Researcher: This site on a CheW-like domain-containing protein from unclassified Betaproteobacteria mixes greasy side chains, charged groups and exposed strand backbone. How does a minibinder cover the first without leaving the others short of polar partners?

The target: MPRHTNLRRFQEALAERLRSAARTERAVWLGMEAGAHRYLLRLEHAGEVLPLPDITPVPLTRPWFVGLANVRGKLVSVADLAAFLGESPAPRSPQSRLVLFAERFGAQGGVVVSRMLGLKTARGLERREVRAPHAWIGALFVNREDNGLEREWRELDVGALLKNEGFLQAGL

The starting binder: SDDDDENKEDLKRVYRELRRVGAFLRKALRYGGMSDEVGEDDLMIRRLFEKIEKALKFIKKALEAEKFDEDVYKELYEILS

Co-folded model of the target and the binder:
């Protein structure tokens, strides 16, 4: 055998392990609850997840537009995701979170959700091939929980949400 | 030797790749810590992050010791398994 056969096998095996880890990187979602529904946001589409900051209401805006917040010196627009859908807004509770969208979307803002439901990966999610209920929902997924029950998830399409006419008319 | 130089540069590349993935996983774990639920996916991400941190420390020691042989690669593979 060539002098470096075992070394090259380990180098090749390691390279494969790194590519597998990189693929995992692209397939991580944040699970969230808003109103009666569960949502997924690709981690790469999230900017930050924060406890609810002080939010300053803006006069003459839609009820689902919660207002403006100062996040480390940056002014961000805050919408309530459940209220945008016509459901009751997230409670002012310790579980509620502000989920900011990544800066690459060109908007300084995010949505309030009532709970964060942990990380989700492709290993647990099965895509459903049915029509999404809104243009800003990218895909529908199901996963099986430890108790055998299935949970349904709606993947947020941040780009589509930020271009949605109804969403734009209440936000800056 | 030429082989040692090639292996050194390969380990530096591996180090950079692991640092990048580690930073992504640190972000995931930070935001996952903002939730009340911890499931199997959260635990899997944490275990991978811990393996990556261990591998980064090992590569740093190997580079400082100028050791780039089969034993180093074998140990790295084991750490990440």
């Amino acid at each position: 055998m060539p002098r470096h056969t075992n070394l090259r096998r380990f180098q090749e095996a390691l390279a494969e392990r790194l590519r597998s880890a990189a693929r995992t990187e692209r397939a991580v979602w944040l699970g969230m609850e808003a109103g009666a529904h569960r949502y997924l946001l690709r981690l790469e589409h999230a900017g930050e997840v924060l406890p609810l900051p002080d939010i300053t209401p803006v006069p003459l805006t839609r009820p689902w537009f919660v207002g403006l917040a100062n996040v480390r010196g940056k002014l961000v627009s805050v919408a309530d995701l459940a209220a945008f859908l016509g459901e009751s807004p997230a409670p002012r509770s310790p579980q509620s979170r502000l989920v900011l969208f990544a800066e690459r979307f060109g908007a300084q803002g995010g949505v309030v959700v009532s709970r964060m439901l942990g990380l989700k990966t492709a290993r647990g999610l099965e895509r459903r091939e049915v029509r999404a209920p809104h243009a800003w929902i990218g895909a529908l997924f199901v996963n099986r929980e430890d108790n055998g029950l299935e949970r349904e998830w709606r993947e947020l399409d941040v780009g589509a949400l930020l271009k949605n006419e109804g969403f734009l008319q209440a936000g800056l | 030797s030429d082989d040692d130089d090639e292996n050194k540069e390969d380990l530096k590349r591996v180090y950079r790749e692991l640092r990048r993935v580690g930073a992504f996983l640190r972000k995931a774990l930070r935001y996952g810590g903002m939730s009340d639920e911890v499931g199997e996916d959260d635990l899997m991400i944490r275990r991978l992050f811990e393996k990556i941190e261990k591998a980064l420390k090992f590569i740093k020691k190997a580079l400082e010791a100028e050791k780039f042989d089969e034993d180093v690669y074998k140990e790295l593979y084991e750490i990440l398994s």

Modeller: The structures and outcomes here are all computed predictions, with no binding measurements behind them.

Researcher: Binder M34 lies against target V49, L50, P51 and R97. Is M34->G a downgrade?

Modeller: No, it is predicted to be a lateral move. Glycine holds no lasting contact, which suggests this side chain is dispensable.

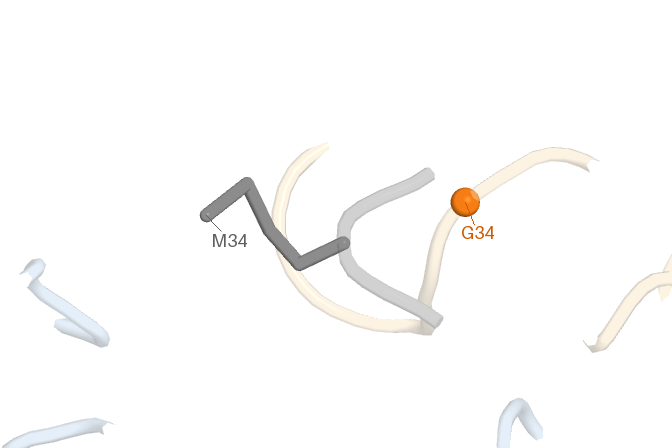
M34->G, with the old binder overlaid on the new pose (old side chain gray, new orange) and no target residue, otherwise blue, near enough to draw. Only one of the repeated predictions is pictured each time, with dashes for its possible hydrogen bonds; the text goes by what most predictions agree on, which may be fewer bonds.

Researcher: Does M34->E, at that same patch, reduce affinity?

Modeller: No, predicted affinity seems steady. Glutamate touches target V49 and pairs with R97, perhaps earning only what it costs to shed water.

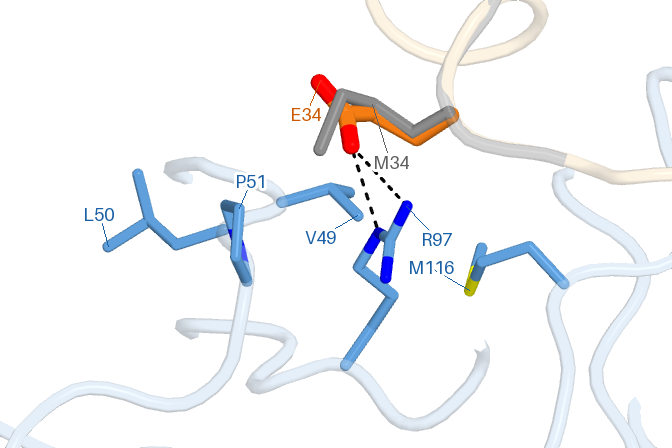
M34->E beside target V49, L50, P51 and R97.

Researcher: Binder E70 meets target N6, L7 and F10. Would E70->R hurt binding?

Modeller: No real effect is expected. Arginine still reaches L7 and F10, so charge probably matters little here.

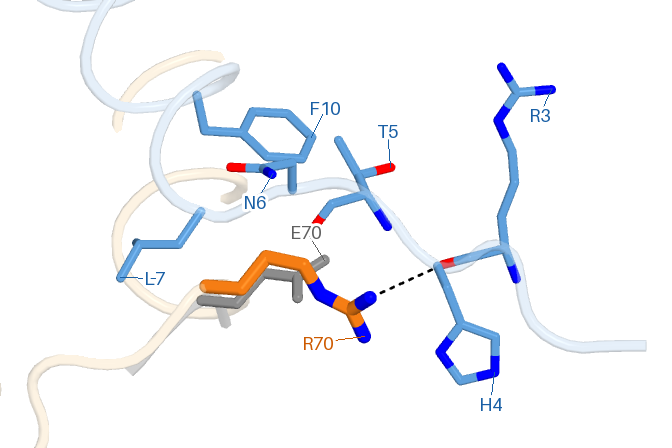
E70->R beside target N6, L7 and F10.

Researcher: Binder F24 covers target E25, V28 and L43, while binder L76 touches target L14. Is F24->N with L76->R a step down?

Modeller: No, a modelled step sideways. Asparagine hydrogen-bonds to target E25 and arginine only grazes F10, so a polar gain may offset lost packing.

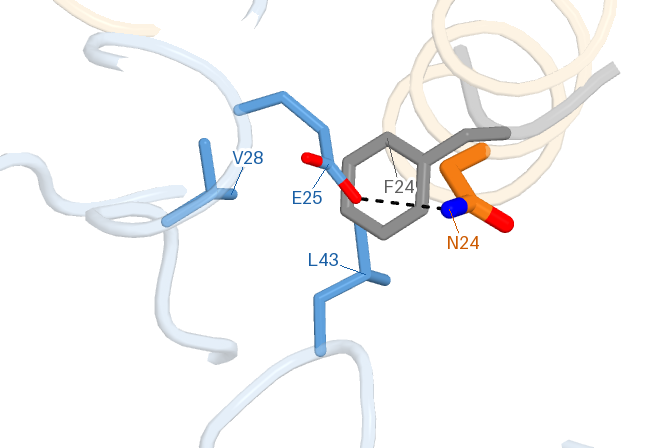
F24->N beside target E25, V28 and L43.

Researcher: Binder D42 bonds to the backbone of target L119, and binder M44 rests on target T121 and R123. Do D42->L and M44->W lower affinity?

Modeller: No, computed affinity holds. Leucine touches target L119 without the bond, and tryptophan meets T24 and R123. Packing may compensate.

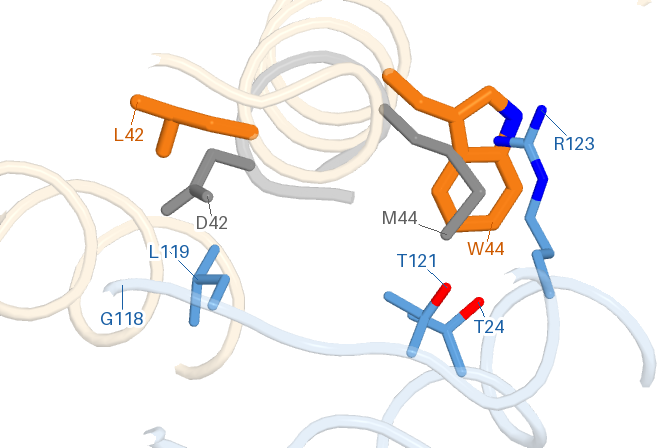
D42->L and M44->W beside target T24, L119, T121 and R123.

Researcher: Binder Y31 sits among target L30, L43 and V49 and bonds to the G47 backbone. The backbone of binder L80 bonds to target R17. Would Y31->F with L80->V hurt?

Modeller: No, little change is predicted. The ring stays seated, and valine keeps the R17 bond. The tyrosine hydroxyl appears optional.

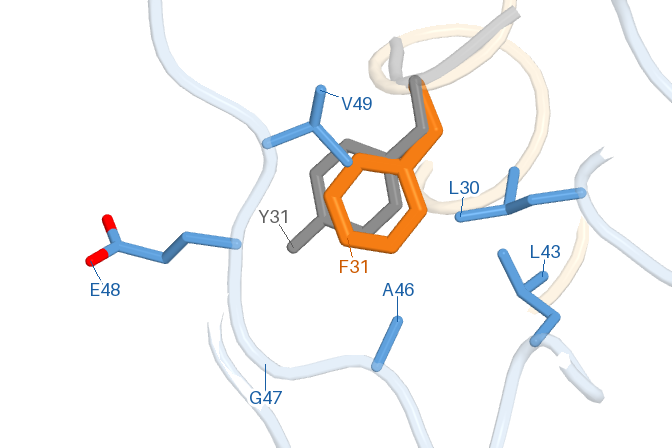
Y31->F beside target L30, L43, G47 and V49.

Researcher: Is L76->T, at the third helix's contact with target L14, a downgrade?

Modeller: No, a predicted upgrade, and this candidate becomes the best design so far. Threonine also touches L14, so the contacts don't explain the gain.

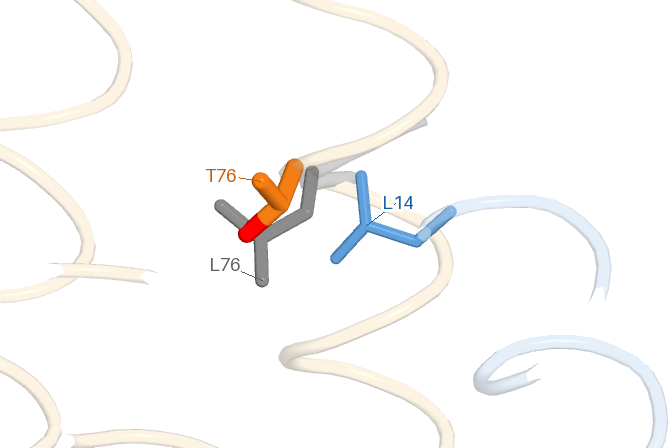
L76->T beside target L14.

Researcher: In the first helix, binder V21 touches target A21 and A22, and binder Y31 occupies the patch around target L30. Do V21->I and Y31->L reduce affinity?

Modeller: No, predicted affinity rises, and both carry forward. Each keeps its packing partners, the G47 bond goes, and binder R30 gains a salt bridge to target E48. These aliphatic shapes may fit better, though neither can be credited alone.

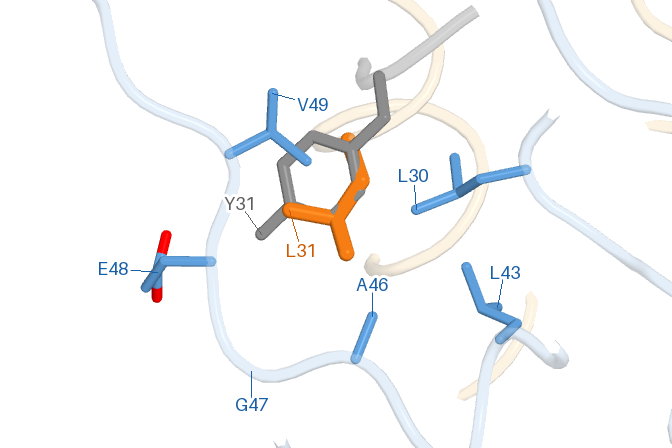
Y31->L beside target L30, L43, E48 and V49.

Researcher: Binder K27 bonds to the backbone of target L43 and A46. Would K27->Y weaken the hold?

Modeller: No, it is expected to make little difference. Tyrosine bonds to the backbone at target A46 and G47, plausibly an even trade.

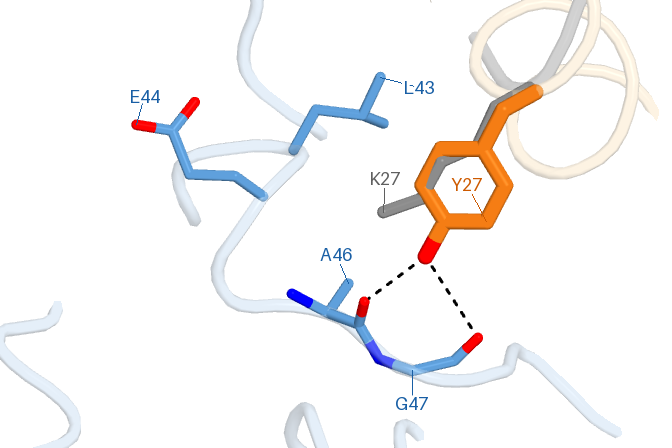
K27->Y beside target L43, A46 and G47.

Researcher: Is K27->V, whose side chain cannot make those bonds, a downgrade?

Modeller: No, it is modelled as roughly level. Valine has no stable contact, and binder R30 loses its salt bridge, so neither interaction seems essential.

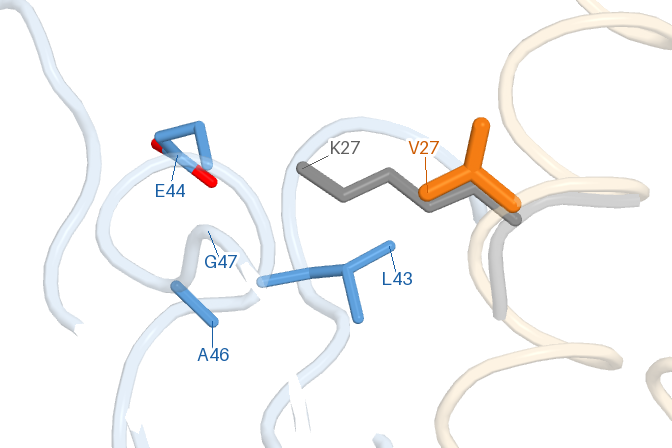
K27->V beside target L43, E44 and A46.

Researcher: Binder I21 faces target A21 and A22, while binder Y73 spans target L7, F10, Q11 and L14. Do I21->W and Y73->A reduce affinity?

Modeller: Yes, predicted affinity falls. Tryptophan touches target A21 and E25, but alanine only brushes L7 and F10. Losing aromatic cover is a likely cause, although tryptophan's bulk could contribute.

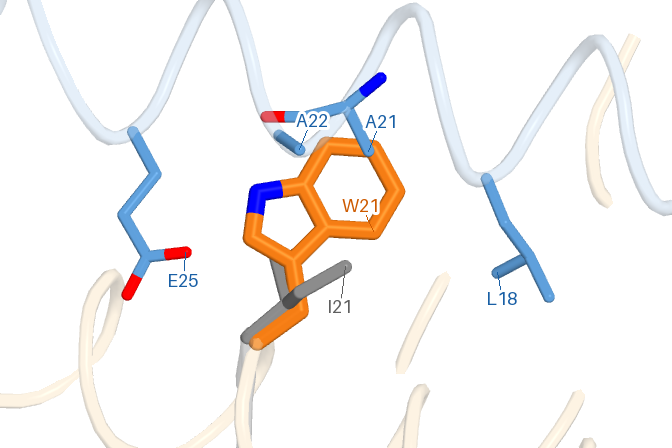
I21->W beside target A21, A22 and E25.

Researcher: In the second helix, binder D41 bonds to target T121 and pairs with R123, next to the bond from binder D42 to target L119. Would D41->W with D42->E hurt?

Modeller: Yes, it's predicted to hurt. Both still touch those partners, but the hydrogen bonds and salt bridge disappear. That loss probably matters, though the replacements' effects cannot be separated.

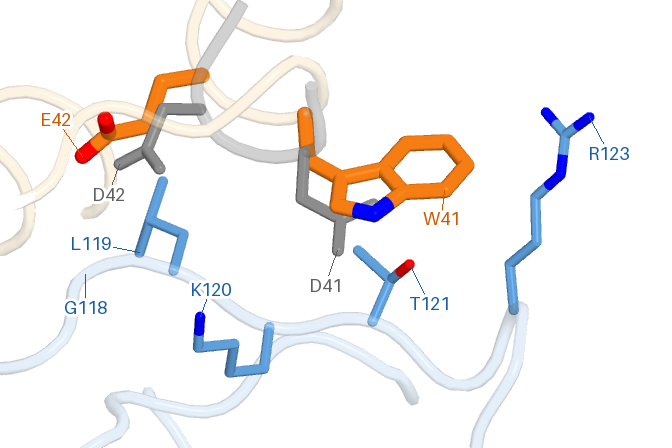
D41->W and D42->E beside target L119, T121 and R123.

Researcher: Is D42->N alone, beside target G118 and L119, a step down from the best design so far?

Modeller: No, essentially a tie in the predictions. Asparagine keeps the L119 backbone bond, suggesting the charge is unnecessary.

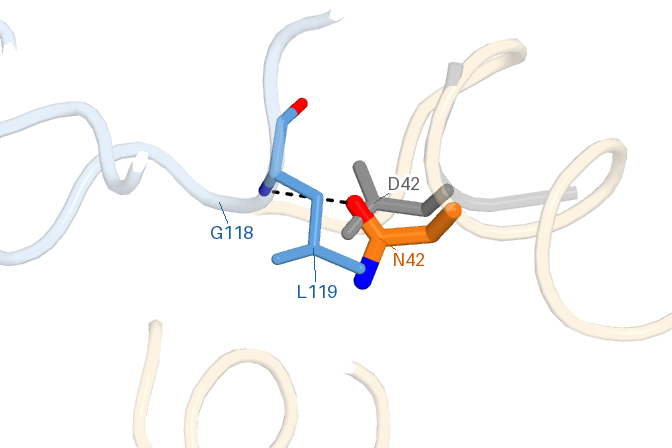
D42->N beside target G118 and L119.

Researcher: Binder R30 and E37 form salt bridges with target E48 and R115, respectively. Do R30->S and E37->D cost affinity?

Modeller: No, modelled affinity seems unchanged. Aspartate still reaches R115 from the binder's loop, while serine lets go of E48. That bridge apparently adds little.

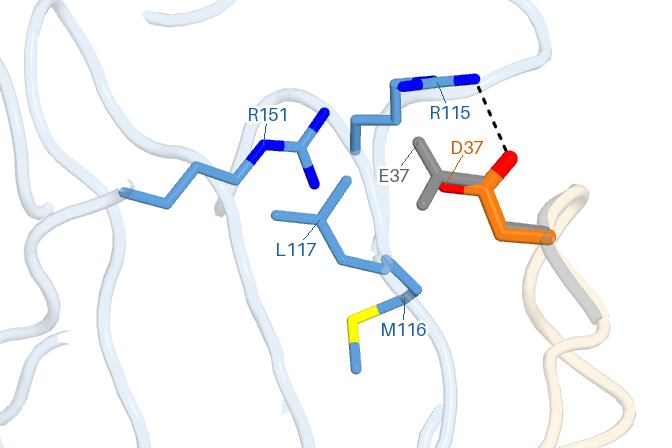
E37->D beside target R115 and L117.

Researcher: Binder F24 still covers target E25, V28 and L43, and binder D42 still bonds to target L119. Would F24->S with D42->M hurt binding?

Modeller: No, the pair is expected to help, and both are kept. Serine hydrogen-bonds to target E25, which binder I21 and L25 now also touch, and methionine lies against target L119. Removing the ring may let the helix settle. However, asparagine made similar contacts in a candidate that didn't improve, so serine cannot take sole credit.

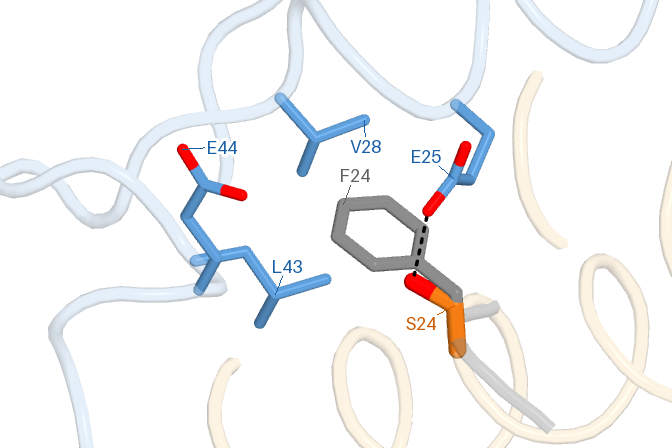
F24->S beside target E25, V28 and L43.

Researcher: Binder T76 touches target L14. Is T76->I a downgrade?

Modeller: No, the computed result is about equal, so threonine stays. Isoleucine keeps that contact, which suggests the hydroxyl isn't needed.

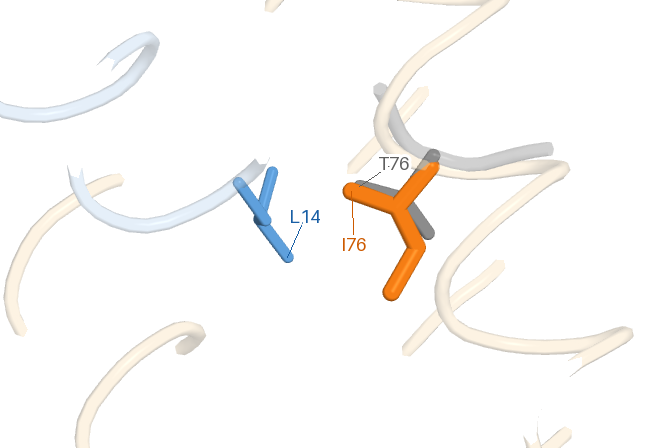
T76->I beside target L14.

Researcher: Binder L31 nestles against target L30, E48 and V49. Does L31->R reduce affinity?

Modeller: Yes, affinity is predicted to drop. Arginine bonds to the backbone of target A46 and G47, while binder K27 loses its hold on target L43. Placing a charge on this greasy patch probably costs more than the bonds repay.

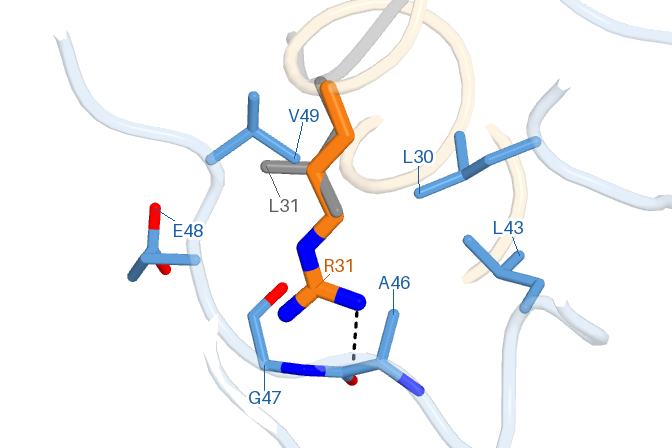
L31->R beside target L30, A46, G47 and V49.

Researcher: Binder K27 holds the target backbone at L43 and A46, and binder R30 pairs with target E48. Would K27->S with R30->K hurt?

Modeller: Yes, weaker binding is expected. Neither new residue keeps a lasting contact. Yet K27->V lost the same interactions without penalty in an earlier background, so contacts alone don't explain this.

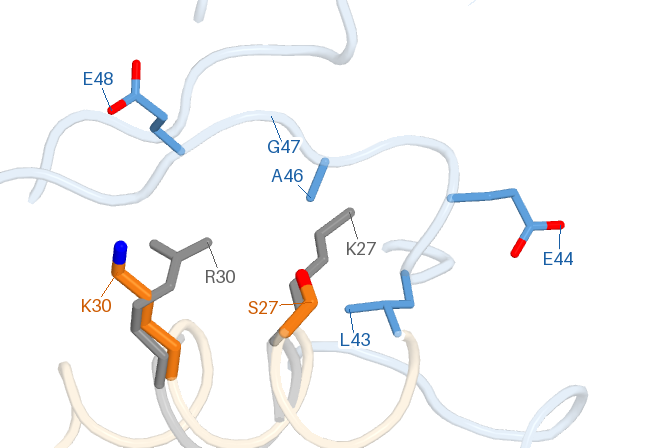
K27->S and R30->K beside target L43, A46 and E48.

Researcher: Which candidate is best overall?

Modeller: The one carrying V21->I, F24->S, Y31->L, D42->M and L76->T. It is predicted to be far better than the start, with a confidently modelled interface.

Its sequence: SDDDDENKEDLKRVYRELRRIGASLRKALRLGGMSDEVGEDMLMIRRLFEKIEKALKFIKKALEAEKFDEDVYKETYEILS

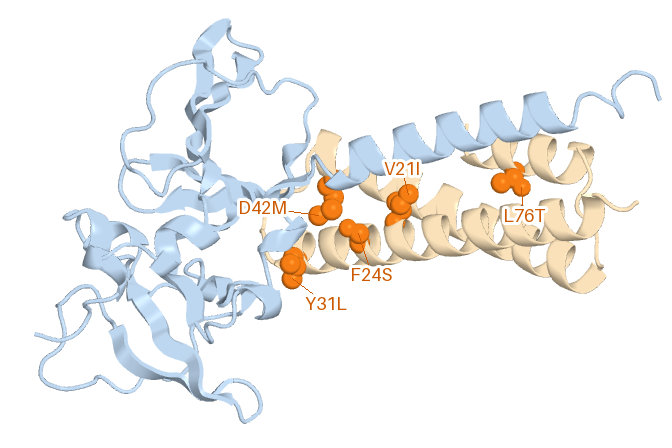
The final complex, with the target pale blue, the binder pale orange and side chains that differ from the start as orange spheres.

Researcher: What does this target want from a binder?

Modeller: Along the target's helices, the predictions favor isoleucine at binder position 21 against the alanines, small polar serine at 24 facing target E25, and an aromatic at 73 over target L7, F10 and L14. At binder 76, threonine or isoleucine serves equally.

Along the strands, they favor leucine at binder 31 against target L30 and V49, aspartate at 41 bonding to target T121, and methionine at the fairly tolerant position 42 against target L119. Most of these preferences come from paired replacements, so individual contributions remain uncertain.

Binder positions 34 and 70 look permissive. The predictions argue against arginine at 31, and against three combinations: tryptophan at 21 with alanine at 73, tryptophan at 41 with glutamate at 42, and serine at 27 with lysine at 30.